The most distinctive residue of this site was a histidine in one of the target's loops, gripped by the third binding loop of a nanobody through several hydrogen bonds. The target was CysQ, a 3'(2'),5'-bisphosphate nucleotidase from Hyphomicrobiales. All the structures were modelled, and each verdict on binding came from a computed estimate of the interface, never from a measurement. Both chains are numbered sequentially from the first residue shown.

Target sequence: MQVRPQPKTGLTVIASRSHMSDETRDLIAGLPVERLVSAGSSLKFCRLAAGDADLYPRLGRTMEWDTAAGDAVLRAAGGSVETLDGAPLAYGKRNQSHDSDFANPYFIAAGDPKILPRIR

Starting nanobody: QVQLQESGGGLVQPGGSLRLSCSASGSLVFFHSLGWYRQALGKQRELVANIRTFGKIKYIDSVKGRFTISRDNAKNMVYLQMNSLKPEDTAVYFCNAKRRTGPSPTGVKEYWGQGTQVTVSS

Backbone model:
Amino acid sequence: MQVRPQPKTGLTVIASRSHMSDETRDLIAGLPVERLVSAGSSLKFCRLAAGDADLYPRLGRTMEWDTAAGDAVLRAAGGSVETLDGAPLAYGKRNQSHDSDFANPYFIAAGDPKILPRIR
Amino acid sequence: QVQLQESGGGLVQPGGSLRLSCSASGSLVFFHSLGWYRQALGKQRELVANIRTFGKIKYIDSVKGRFTISRDNAKNMVYLQMNSLKPEDTAVYFCNAKRRTGPSPTGVKEYWGQGTQVTVSS
């Protein structure tokens, strides 16, 4: 699998239309989005890795075991997963100031990693 | 590191108007709260107005009907239009932005500008 370059016509974003949070909706409304698609949890990273989508914003609860395999597949395909502050999504997190061990912060996954600094 | 810079403060007579601007160094869409606070001499900083997720706007009672908060995402700007100014509005006004870092309620990053002085006197 190989990610695709950011398209000129706008982003294909993975998000749930029926259960989209206010925060996710606001973020998407501020991006150059051409279309929204939905996918099952395990398929989201694979859709990015295959070049079928460009961006997956996750402003909701996940644990490291929910994301580790998908993150690895996406990175192997040339993609990236970052926190909202631009740090790589980390694993093995313990003794966190604001959350439990192995809990993820919010993150954004991208096919083309160059998308991430452009939308910040 | 998001940076916020205020402008538009100054000296104005009672009944006058000012428009404050806040320039952000990055995209506003990553914040769940954008707002203005003020601090009068010898007092604690207080919220004046904010825009929250989904465009929800709150004003404190003393400024309702006189002040209007707005945002321009294309320019990364937040504004406070202040009309019918009173001597009681004299304060340093600060731009504020808050971003949730994750699902935990205590996981919030907060950003402040340096402030701009507004003085309302005859």

The histidine was the target's H98. In the starting design, the binder's T106 made hydrogen bonds to it with both backbone and side chain, and the side chain of S104 bonded to its backbone. Nearby, the binder's R99 and K109, also in CDR3, formed salt bridges with the target's D85. CDR1 covered a greasy patch, where F30 lay against L27, L84, I108, I119 and R120. CDR2 sat over an acidic helix, with T53 and F54 near D22, E23 and D26. This was the first working design.

The first variant carried two CDR1 changes, S27A and F30Y. Once they were made, the binder was predicted to grip the target far more loosely than the working design did. S27 had rested on the target's R120 and F30 on the greasy patch, but the model gave no trustworthy placement for either replacement. Tyrosine's added hydroxyl probably suited that nonpolar surface poorly, though the two changes were not separated. The working design stayed as it was.

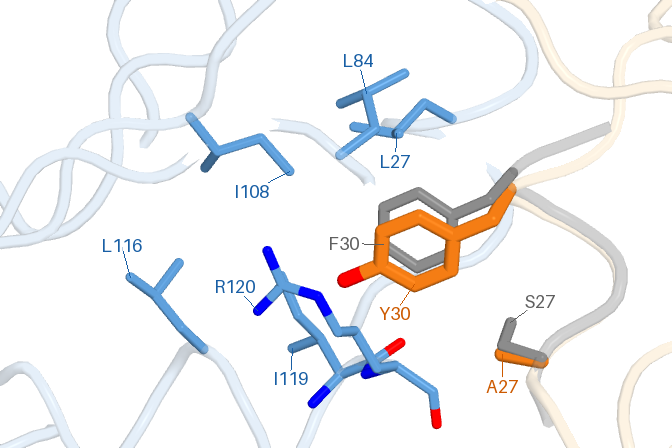
S27A and F30Y laid onto the earlier pose, with the old side chains in gray, the new ones in orange and target residues including L27, L84, I119 and R120 in blue. These views use one predicted model apiece and draw its polar contacts as dashes; the text follows the consensus of the predictions, so the two can differ.

The next variant combined V29T and F30Y in CDR1 with F54I in CDR2. Given these changes, it was expected to fall far short of the working design in binding the target. V29 had sat against the target's G30, while F54 had touched D22 and R25 and made a backbone hydrogen bond to D26. None of the new contacts could be read with confidence. V29T and F30Y both put a hydroxyl near nonpolar surface, a plausible but unisolated cause. Nothing was carried forward.

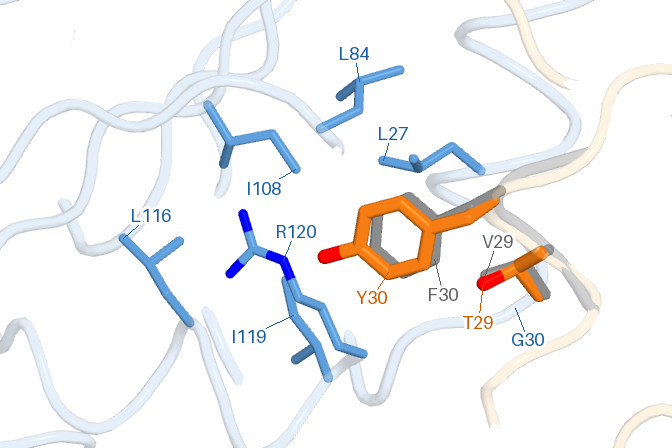
V29T and F30Y laid onto the earlier pose, near the target's L27, G30, L84 and I119.

Another variant changed G26P in CDR1 and R99H and G107L in CDR3. Judged against the working design, the trio conferred greatly diminished predicted binding to the target. G26 and G107 had only grazed R120 and H98, while R99 had touched L84 and paired with D85. The modelled pose was too uncertain to show what replaced those contacts. Proline is stiffer than glycine, which may have hurt, but the blame could not be assigned. The working design was kept.

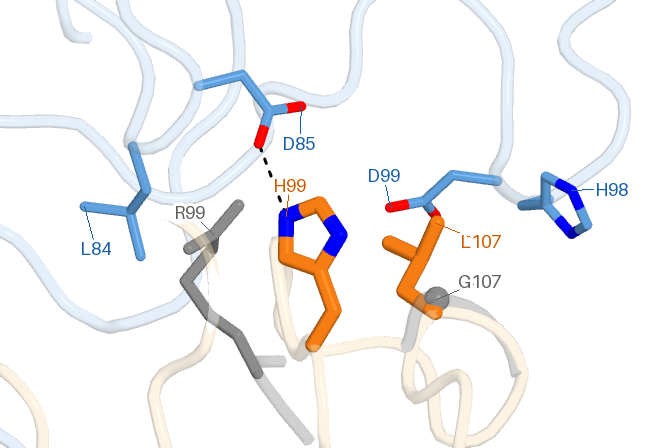
R99H and G107L near the target's L84, D85, H98 and D99.

F54M in CDR2 was then paired with P103F in CDR3. Once both were made, the binder was predicted to grip the target more loosely than the working design did. M54 kept the backbone hydrogen bond to D26 but lost the side-chain contacts with D22 and R25. P103 had nestled against R61 and Y106; in a different overall pose, F103 lay instead on Q6, P32, R118 and I119. The larger aromatic ring may have favored that move, although F54M was changed too. The pair was dropped.

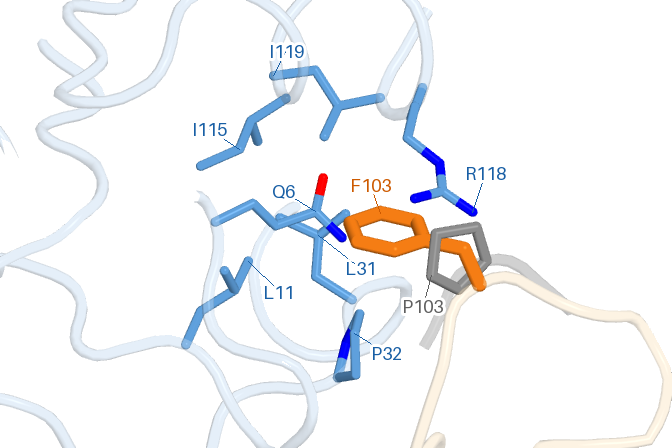
P103F in the new pose, with the old binder laid onto it, near the target's Q6, P32, R118 and I119.

The next variant held R52L in CDR2 and T106I and K109M in CDR3. Given these changes, it was expected to fall short of the working design in binding the target. R52 had only brushed D26, and L52 made no steady contact. I106 kept its backbone hydrogen bond to H98 but exchanged the side-chain bond for packing. M109 lost the salt bridge with D85 and hardly met it. Losing a positive charge opposite an acid was a likely cost, but not an isolated one. The earlier design remained in place.

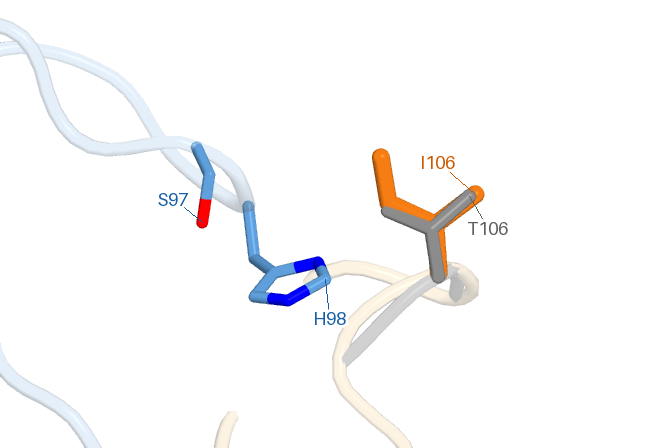
T106I beside the target's S97 and H98.

V29F in CDR1, T53V in CDR2 and G102R in CDR3 came next. Judged against the working design, they conferred diminished predicted binding to the target. F29 still lay on G30. R102, where glycine had only skimmed P105 and Y106, gained a salt bridge with D99 and packed on P105, and the binder's R100 reached Y106. Against that, V53 lost T53's contacts with D22 and E23, and F54 lost its backbone bond to D26. Valine's nonpolar side chain probably suited the acidic helix less well than threonine. None of the three was kept.

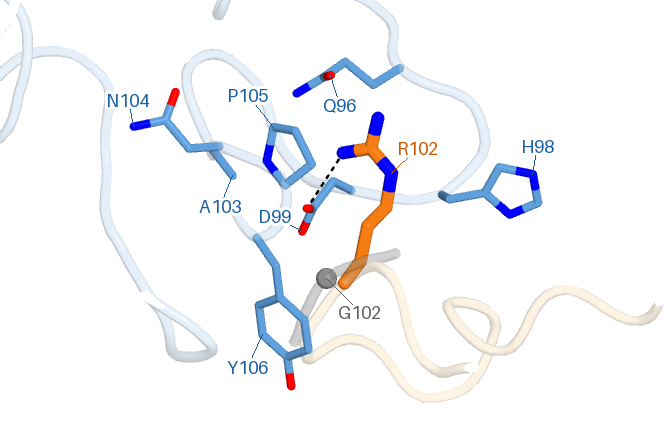
G102R near the target's H98, D99, P105 and Y106.

A further variant paired R52H in CDR2 with Y111R in CDR3. Once these were made, the binder was predicted to grip the target more loosely than the working design did. H52 only grazed D26, much as R52 had. Y111 had touched D85 lightly, and R111 held no steady contact. These small differences did not explain the result. Both changes were set aside.

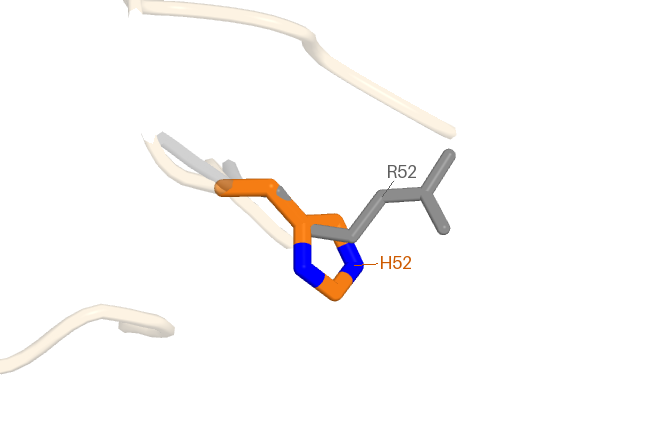
R52H, with no target residue close enough to be drawn.

V29I in CDR1, T53I in CDR2 and G107I in CDR3 were tested together. Given these changes, the variant was expected to fall far short of the working design in binding the target. The original residues had met G30, the D22 and E23 pair, and the edge of H98, respectively, but no reliable replacement contacts emerged. Isoleucine at 53 removed a hydroxyl beside two acids, which may have contributed. The working design was unchanged.

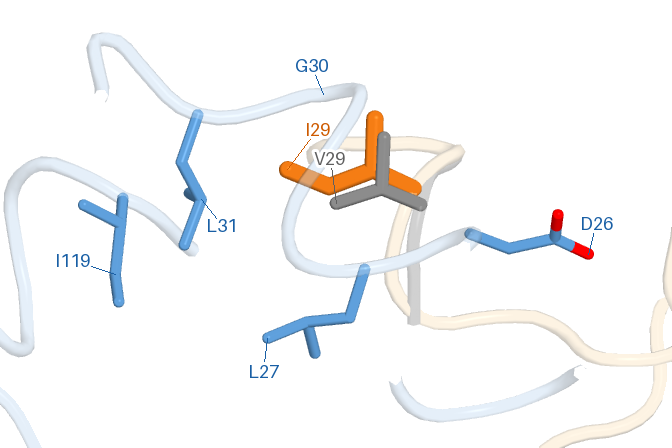
V29I laid onto the earlier pose, near the target's D26, L27, G30 and L31.

Next came V29L in CDR1 and R99L in CDR3. Judged against the working design, the pair conferred improved predicted binding to the target. L29 touched L31 as well as G30. L99 gave up the salt bridge with D85 but packed on both L84 and D85. The side chain of S27 gained a hydrogen bond to the backbone of I119, while F30 lost L84. Leucine's nonpolar side chain probably suited L31 and L84, though the two changes' shares are unknown. Both were carried forward in a new working design.

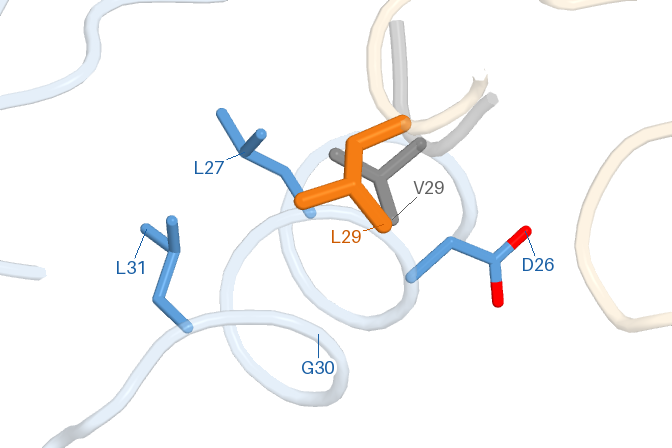
V29L near the target's D26, L27, G30 and L31.

S27D in CDR1 and P103L in CDR3 were then added to that design. Once they were made, the binder was predicted to grip the target far more loosely than the working design did. S27 had bonded to I119's backbone and touched R120, and P103 had rested on R61 and Y106. The model could not settle either new residue convincingly. An acid near R120 might have seemed favorable by charge, so the contacts left the drop unexplained. Neither change was retained.

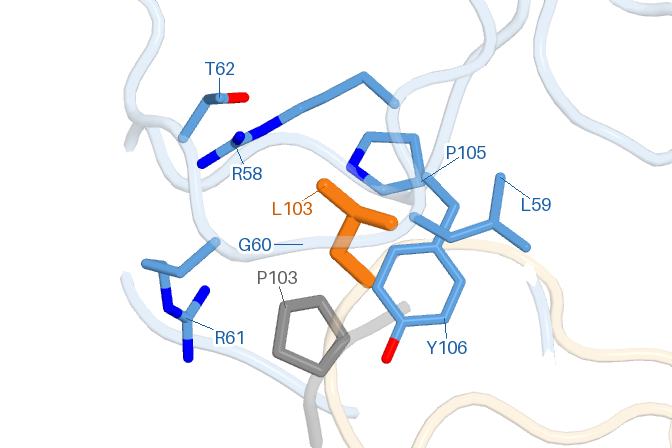
P103L laid onto the earlier pose, near the target's R61, P105 and Y106.

The following variant joined F54D in CDR2 to L99M and P103L in CDR3. Given these changes, it was expected to fall short of the working design in binding the target. M99 kept the contacts with L84 and D85. L103 left R61 and Y106 for H98, D99, A103, N104 and P105, while D54 only skimmed D26 and lost the backbone bond. The binder's R100 gained E23, but the side-chain bonds from S27 to I119 and from S104 to H98 disappeared. Negative D54 beside an acidic helix was a plausible problem among several. The design was not updated.

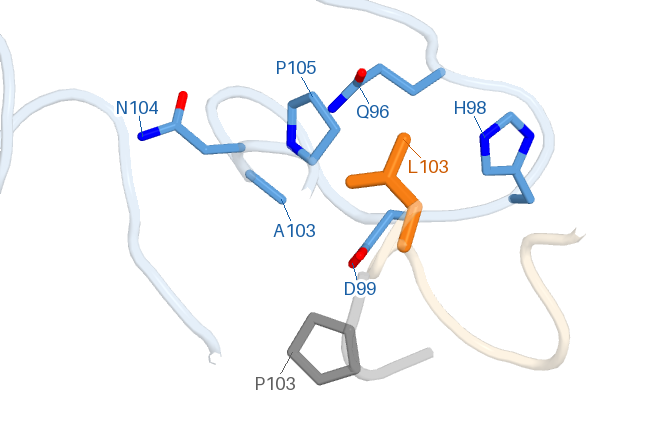
P103L in the new pose, with the old binder laid onto it, near the target's H98, D99, N104 and P105.

S27V in CDR1 and G102D in CDR3 formed the next pair. Judged against the working design, they conferred greatly diminished predicted binding to the target. V27 held no steady contact, losing the bond to I119. D102 bonded to H98 and packed on P105, but lay near D99, also negative, and that repulsion may have hurt. The pose shifted: R52 gained a salt bridge with D26, while L29 lost G30 and F30 lost L27 and I108. The pair was discarded.

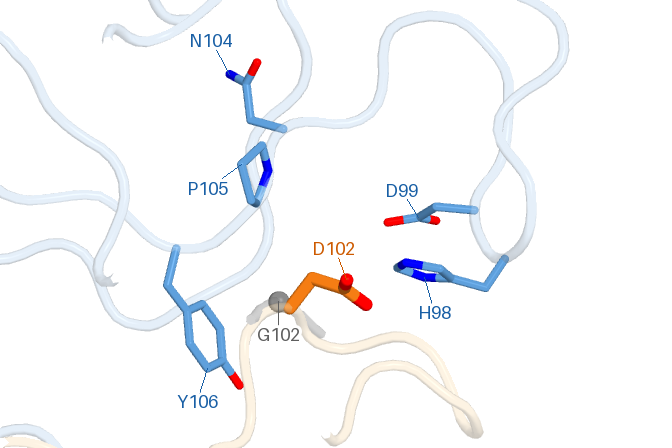
G102D near the target's H98, D99, P105 and Y106.

Another variant brought together F30L in CDR1, T53S in CDR2 and T101L in CDR3. Once these were made, the binder was predicted to grip the target more tightly than the working design did. L30 still covered L27, I108 and R120, though not I119, which S27 now touched. S53 kept the contact with E23. L101 held T101's backbone-to-backbone hydrogen bond with Y106 and also packed on D85. Leucine's nonpolar character probably fitted the greasy patch at position 30, but no single change could take the credit. All three joined the working design.

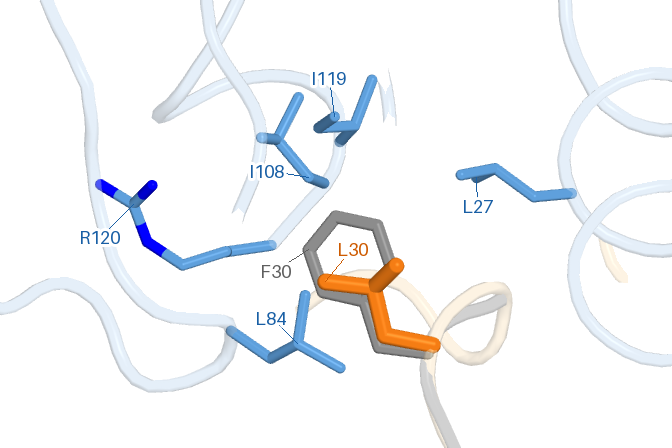
F30L near the target's L27, L84, I108, I119 and R120.

Two CDR3 changes followed, L99F and G107W. Given these, the variant was expected to fall short of the working design in binding the target. F99 kept L84 and D85. W107 turned a glancing touch on H98 into packing on H98, D99, N104 and P105. Yet S104 lost its packing on H98, and L30 lost I108. Tryptophan's bulk may have crowded its neighbors, outweighing the added contacts. The working design was left alone.

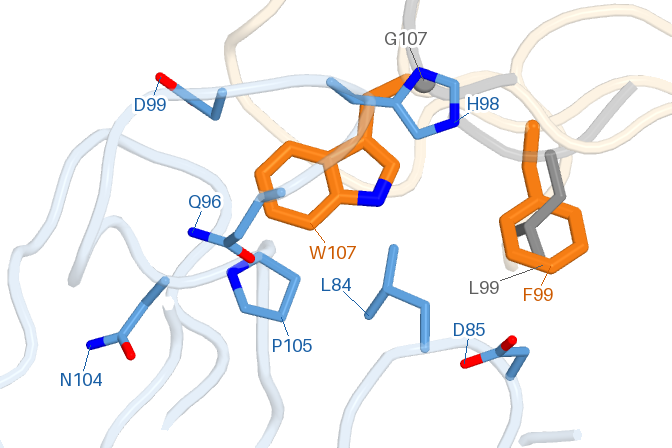
L99F and G107W near the target's L84, D85, H98, D99 and P105.

The next variant carried S53Y and F54N in CDR2 and G102V in CDR3. Judged against the working design, these conferred no real change in predicted binding to the target. Y53 reached D22 and D26 as well as E23, V102 packed on P105, and R100 gained a salt bridge with E23. In exchange, N54 lost the backbone bond to D26, L29 lost L31, and S104 lost its bond and packing at H98. The gains and losses may simply have balanced. The existing design was retained.

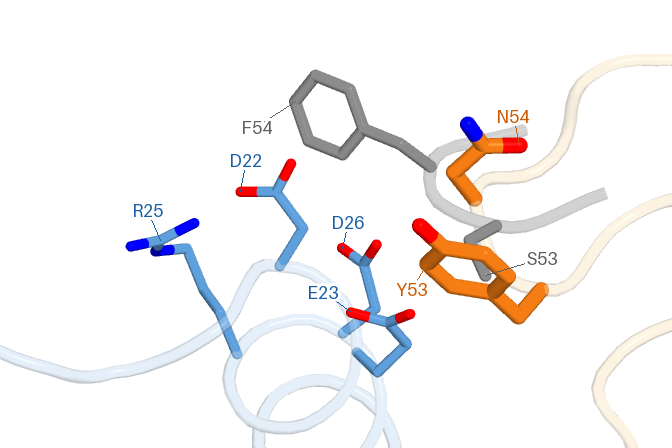
S53Y and F54N near the target's D22, E23, R25 and D26.

F54G in CDR2 was combined with G102S and H107 replaced glycine in CDR3 as G107H. Once these were made, the binder was predicted to grip the target more tightly than the working design did. G54 kept the backbone hydrogen bond to D26 without F54's contacts with D22 and R25. S102 bonded to D99 and packed on P105, and H107 packed on H98. Small, polar serine probably suited the spot beside D99, though its share was not isolated. All three changes were carried forward.

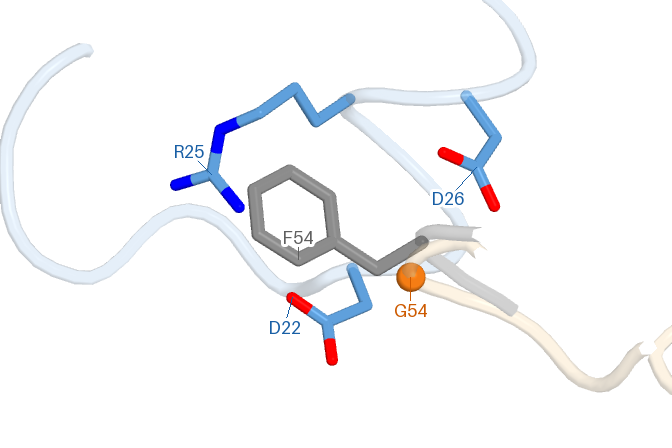
F54G near the target's D22, R25 and D26.

That variant was the overall best, and was predicted to bind far better than the starting design. Its modelled interface was confident, and it also showed salt bridges from the binder's K56 to D22 and R100 to E23.

Final nanobody: QVQLQESGGGLVQPGGSLRLSCSASGSLLLFHSLGWYRQALGKQRELVANIRSGGKIKYIDSVKGRFTISRDNAKNMVYLQMNSLKPEDTAVYFCNAKLRLSPSPTHVKEYWGQGTQVTVSS

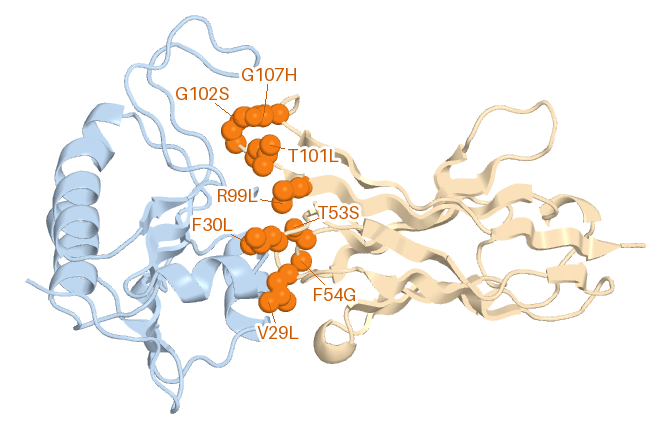
The whole final complex, with the target in pale blue, the binder in pale orange and the side chains that differ from the start as orange spheres.

For this target, the predictions favor a nonpolar CDR1 surface against L27, G30, L31, I108 and I119. Leucine served at binder positions 29 and 30, whereas threonine, phenylalanine and isoleucine at 29, and tyrosine at 30, appeared only in weaker combinations. Serine is the safer choice at 27, since alanine, aspartate and valine all came with large predicted losses.

Over the acidic helix, position 53 favors a side chain with a hydroxyl: serine was in an improved variant and tyrosine in an even one, while valine and isoleucine were in poorer ones. Position 54 seems to need little side chain, and glycine preserved the backbone bond to D26. Aspartate there is best avoided.

In CDR3, leucine at 99 and 101 suits the surface around L84 and D85, and K109 is worth keeping for its salt bridge with D85. Around H98, the predictions favor keeping S104 and T106, with histidine at 107 rather than leucine, isoleucine or tryptophan. Serine at 102 fits beside D99, where another negative charge is a risk. Proline at 103 is best left in place, as every variant that replaced it was predicted to be weaker. Most changes were tested in groups, so these are leanings rather than proven single-residue effects.